Editing a nanobody against an antitoxin

Target antitoxin: MTVVYTRTGTPMGGKQSEALAYFRARAAAIKKNYGVEPEVKVRAGGPVGQVIMISRMKDLAEFEATKRRVIADTAEGKIPTAPDGVFASGEDALWLEL

Starting nanobody: QVQLQESGGGSVQAGGSLKLSCAASGRPISEYLVGWFRQAPGQDREFVATILQDGITYYADSVKGRFTISRDNAKNTGYLQMNSLKPEDTAVYYCAALDVVRRRFSDLKFYWGQGTQVTVSS

The starting design laid CDR3 along a target strand, with backbone hydrogen bonds to G90, D92 and L94, and against the target helix bearing F63, K67 and I71. CDR2 met target M1, L96 and L98, while framework residues covered target L60, A61 and E64. All structures and effects on binding came from a model's predictions, and none was measured. Numbering is sequential along each chain, not by antibody convention. Each step edited the best nanobody so far, the parent sequence, and was compared with it.

Step 1. K109Y replaced a CDR3 lysine that had no lasting contact with the target. Predicted binding was unchanged, and the edit was not kept. The tyrosine only grazed target I71, perhaps too lightly to matter.

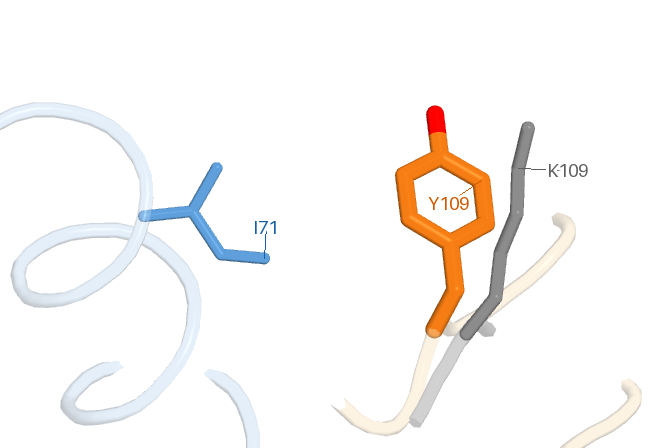
K109Y beside target I71, with the old side chain gray, the new one orange and target residues blue. Here and below, any dashes link polar atoms that lie close in one sampled model; the discussion ignores those that don't recur across predictions.

Step 2. R102K+F105K+L108M+F110H altered CDR3. Binder R102 had paired with the backbone of target D92, and F105 had sat among target R7, F23, A82 and F87. Binder L108 and F110 had both touched target F63. The result was a large predicted loss. The model could not place the variant reliably. Putting charge into a partly nonpolar pocket was a plausible cause, but no edit was isolated.

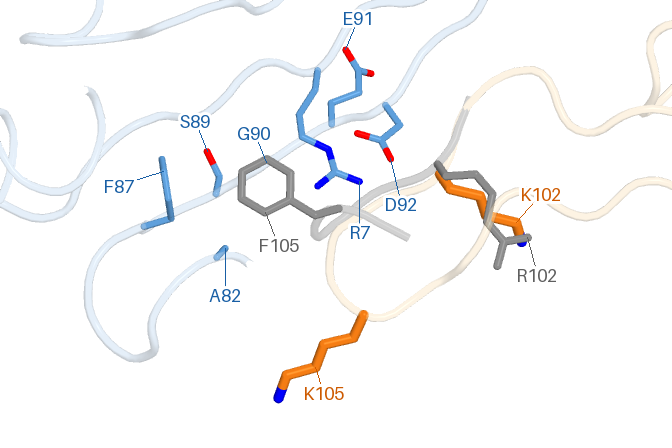
F105K and R102K, overlaid on the earlier pose, near target R7, F87 and D92.

Step 3. L33A+D107E+L108Y+F110Y changed a CDR1 leucine that brushed target L60 and L96, an aspartate salt-bridged to target R7 and K67, and the pair on target F63. This variant was far inferior by the score. Its position was again uncertain, leaving no contacts to explain the result.

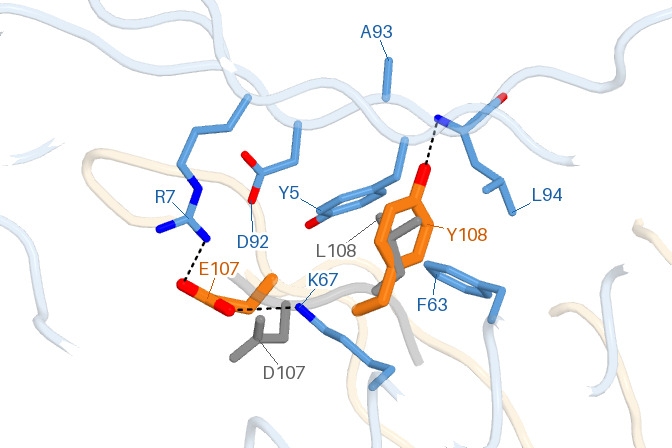
L108Y and D107E with target Y5, R7, F63 and K67.

Step 4. D107Q neutralized the aspartate, which had bridged to target R7 and K67 but also lay near the like-charged target D92. The edit was predicted to be harmless, though without a gain it was not kept. The glutamine only skimmed target D92, and some strand contacts lapsed. Relief from repulsion may have offset the lost salt bridges.

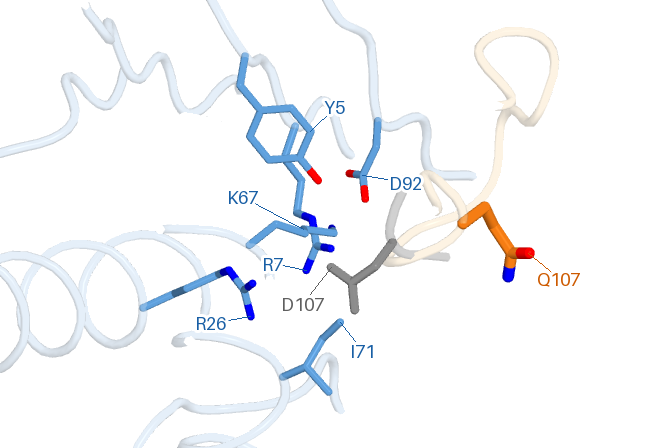
D107Q among target R7, K67, I71 and D92.

Step 5. Y58F removed the hydroxyl from a CDR2 ring resting on target M1, L96 and L98. Predicted binding was improved, and this became the parent sequence. The ring kept the same partners, although a few contacts elsewhere dropped out, including the backbone bond to target L94. The contacts did not explain the gain, but a nonpolar patch may simply prefer a ring with no polar group.

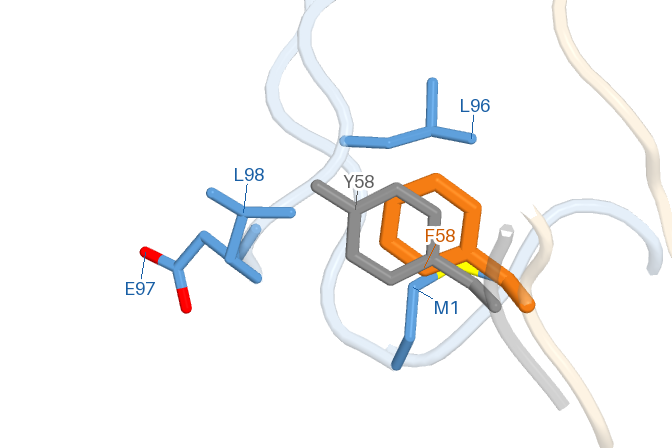
Y58F against target M1, L96 and L98.

Step 6. I56R+R102S+D107Q+K109Y came next. In the parent sequence, I56 grazed target L98, R102 grazed target D92, D107 met target K67 and I71, and K109 had no steady partner. The combination was superior by the score and was carried forward. Binder S102 made the backbone bond to target D92, Q107 hydrogen-bonded to target K67, and both Q107 and Y109 leaned on target I71. Binder R56 remained peripheral. Better strand pairing and helix coverage may have contributed, but no single edit could be credited, and D107Q and K109Y had each been neutral alone.

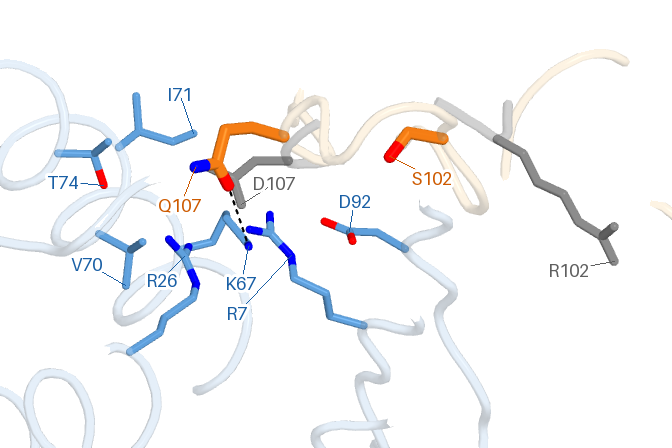
D107Q and R102S near target K67, I71 and D92.

Step 7. L33I+R56S+F58D+V101I changed two lightly engaged residues, the ring on target M1, L96 and L98, and a valine on target E91. Predicted binding was sharply reduced. Binder D58 hydrogen-bonded to the backbone of target M1 but left both leucines, while I101 stayed on target E91. Swapping a ring for a charge on that greasy patch was the likeliest cost, though it was not tested alone.

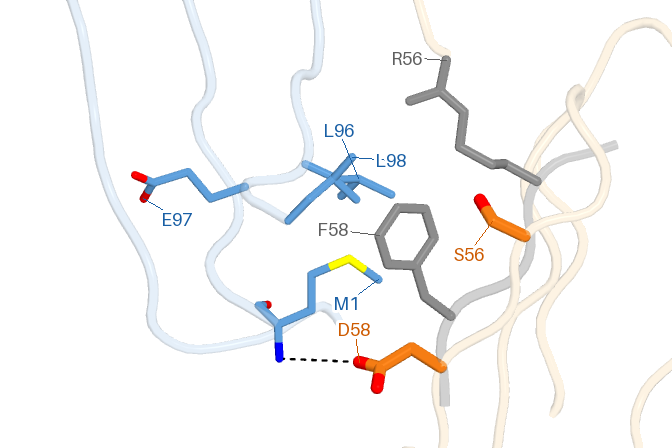
F58D and R56S by target M1, L96 and L98.

Step 8. T50I enlarged a CDR2 threonine that lay against target L60. It was predicted to be harmful. The isoleucine gained no new partner, and binder L98 lost touch with target L94. The extra bulk may have disturbed neighboring packing.

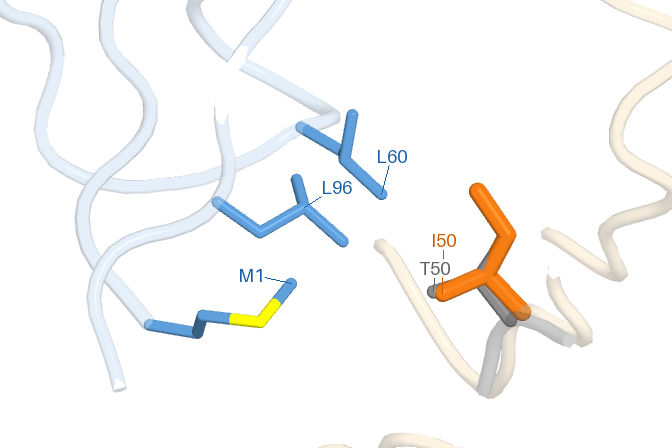
T50I with target M1, L60 and L96.

Step 9. F58Y+S102R+F105Y+Q107V restored two starting residues, at target L96 and D92, and edited the ring by target F23 and the glutamine bonded to target K67. A large predicted loss followed. Binder R102 and Y105 held no stable contacts, and V107 retained only target I71. Binder Y58 kept its partners, so the damage probably lay mostly in CDR3.

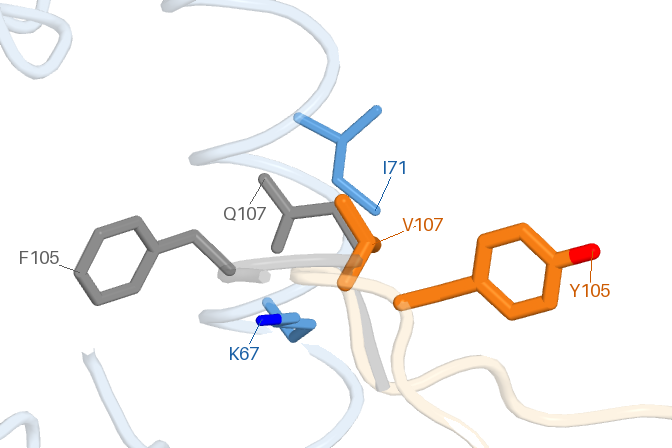
F105Y and Q107V near target K67 and I71, with the old binder overlaid on the new pose.

Step 10. L52I+S102D+F105Y+L108I altered residues touching, respectively, target L96, the D92 backbone, the F23 pocket, and Y5, D92 and A93. The variant was inferior by the score. Binder Y105 hydrogen-bonded to the backbone of target T8 and G9 but left target F23 and F87. Binder D102 lost the strand bond, and both isoleucines made less contact than the leucines had. Poorer nonpolar fit and an acid beside target E91 and D92 could each have contributed.

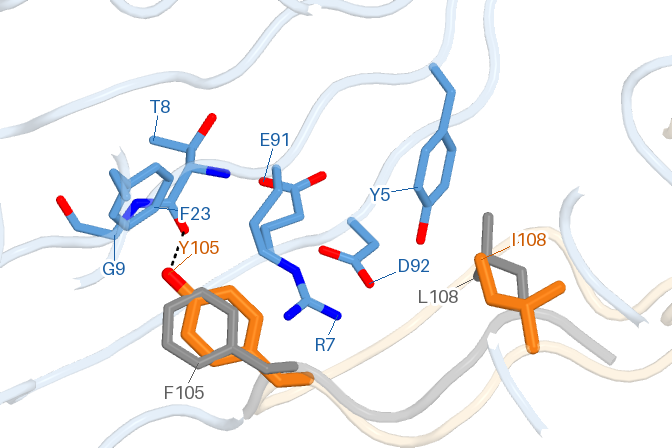
F105Y and L108I with target Y5, T8, G9 and F23.

Step 11. F105W enlarged the ring lodged among target R7, T8, G9, F23, A82, F87 and G90. Predicted binding was reduced. Tryptophan kept those neighbors and reached target Y22, E91 and D92, yet binder V100 lost its backbone bond to target L94. The bigger ring may have pushed the loop out of its preferred shape.

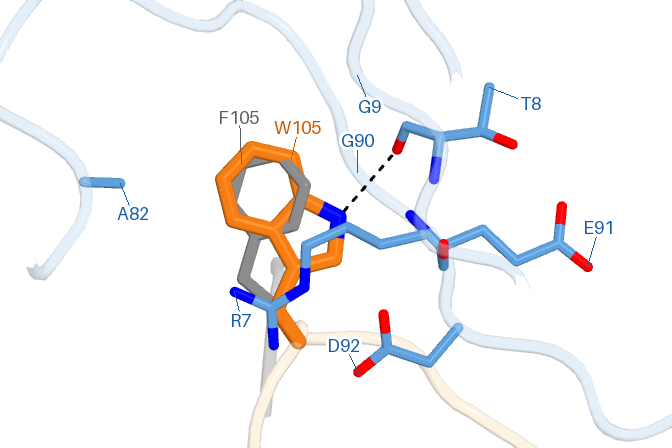
F105W among target R7, T8, G9 and A82.

Step 12. F110H changed the CDR3 ring lying on target F63 and E64. It was predicted to be very harmful. Histidine kept both partners and reached target K67, but binder Q107 lost its bond to that lysine, and binder R45 came near the like-charged target R68. A smaller, polar ring probably covered target F63 less well.

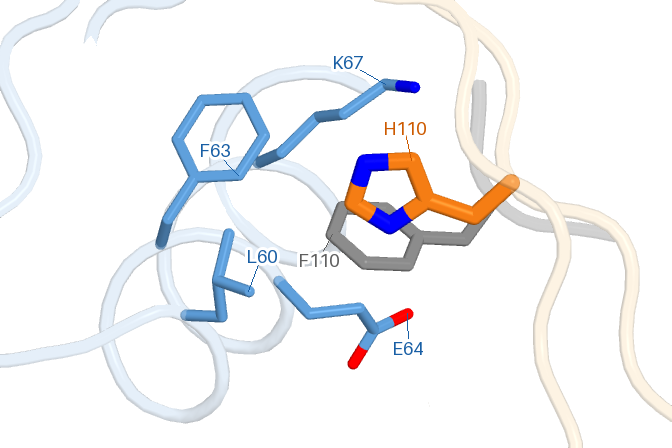
F110H beside target F63, E64 and K67.

Step 13. F105G removed the side chain that had occupied the pocket by target F23, A82 and F87. The predicted loss was large. Glycine made only faint contact with target G90. An empty pocket and a more flexible loop were the probable reasons.

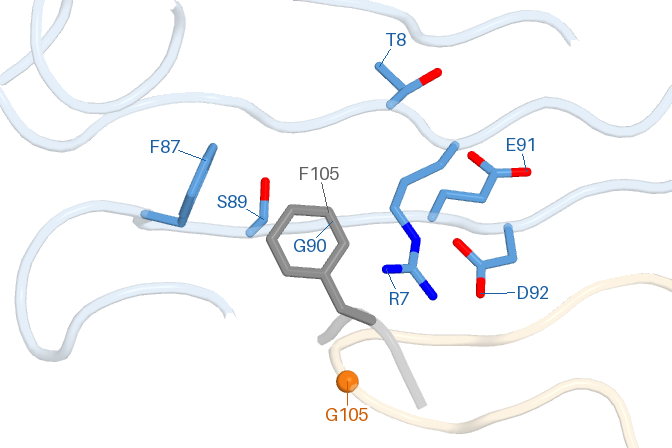
F105G near target R7, F87 and G90.

Step 14. F110W placed a larger aromatic where phenylalanine had met target F63 and E64. It was inferior by the score. The indole added target L60, while binder L98 lost target L94. Together with the histidine result, this suggested a site fitted to phenylalanine's size and nonpolar character.

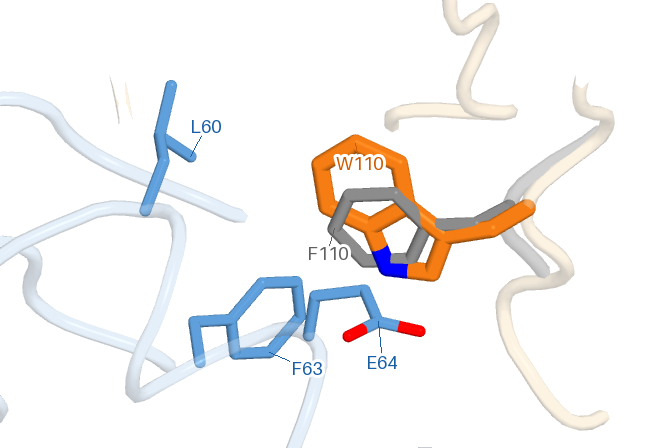
F110W against target L60, F63 and E64.

Step 15. L98V shortened a binder leucine at the base of CDR3 that had touched target F63 and L94. The edit was predicted to be helpful and entered the parent sequence. Valine only brushed target L94, and binder F47 picked up target D59. The contacts offered little explanation, though a smaller side chain may have eased crowding.

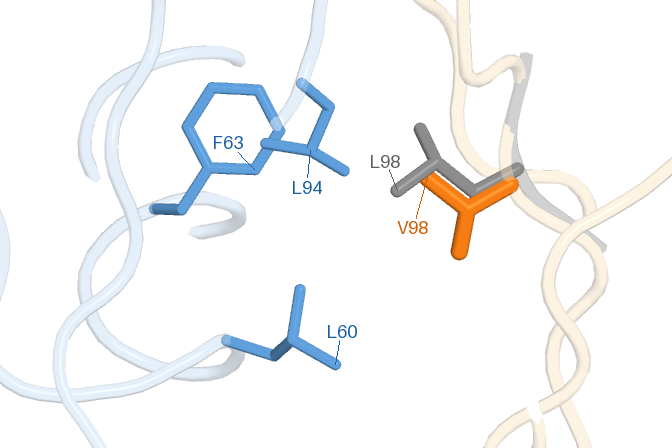
Binder edit L98V near target L60, F63 and L94.

Step 16. Y109D replaced the tyrosine resting on target I71. Predicted binding was reduced, and the edit was dropped. The aspartate left target I71 and made no salt bridge with target K67, which also lost its bond to binder Q107. Since lysine and tyrosine had been about equal in step 1, the acid may have mattered as much as the missing ring.

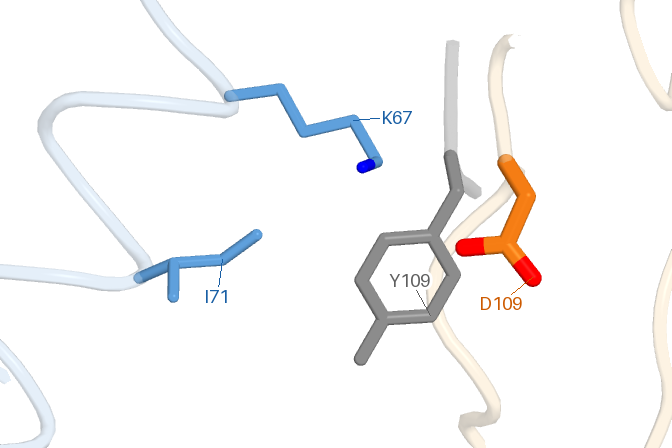
Y109D with target K67 and I71.

The best design came from step 15 and carried I56R+Y58F+L98V+R102S+D107Q+K109Y. It was far superior to the start by the score, and its interface was modelled with confidence.

Final nanobody: QVQLQESGGGSVQAGGSLKLSCAASGRPISEYLVGWFRQAPGQDREFVATILQDGRTFYADSVKGRFTISRDNAKNTGYLQMNSLKPEDTAVYYCAAVDVVSRRFSQLYFYWGQGTQVTVSS

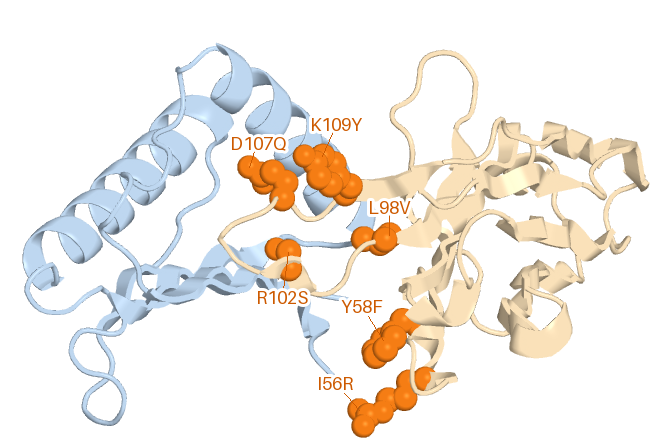
The final complex, with the target pale blue, the binder pale orange and side chains that differ from the start as orange spheres.

The predictions favored a binder that pairs CDR3 with the target strand at G90, D92 and L94 and sets phenylalanines on three largely nonpolar sites. Binder F105 filled the pocket by target F23, A82 and F87, F110 covered target F63, and F58 covered target M1, L96 and L98. Binder L108 lay on target Y5 and F63, while F37, F47 and T50 surrounded target L60, though only T50 of those three was varied.

Around these anchors, the predictions favored the compact V98 and T50 in the binder. As part of a combination, they also favored S102 on the strand and the neutral Q107 and Y109 at target K67 and I71. They disfavored enlarging or removing the ring at binder 105, tryptophan or histidine at 110, and aspartate at 109. Aspartate at binder 58 or 102 appeared only in losing combinations. Touching more target residues did not by itself improve predicted binding.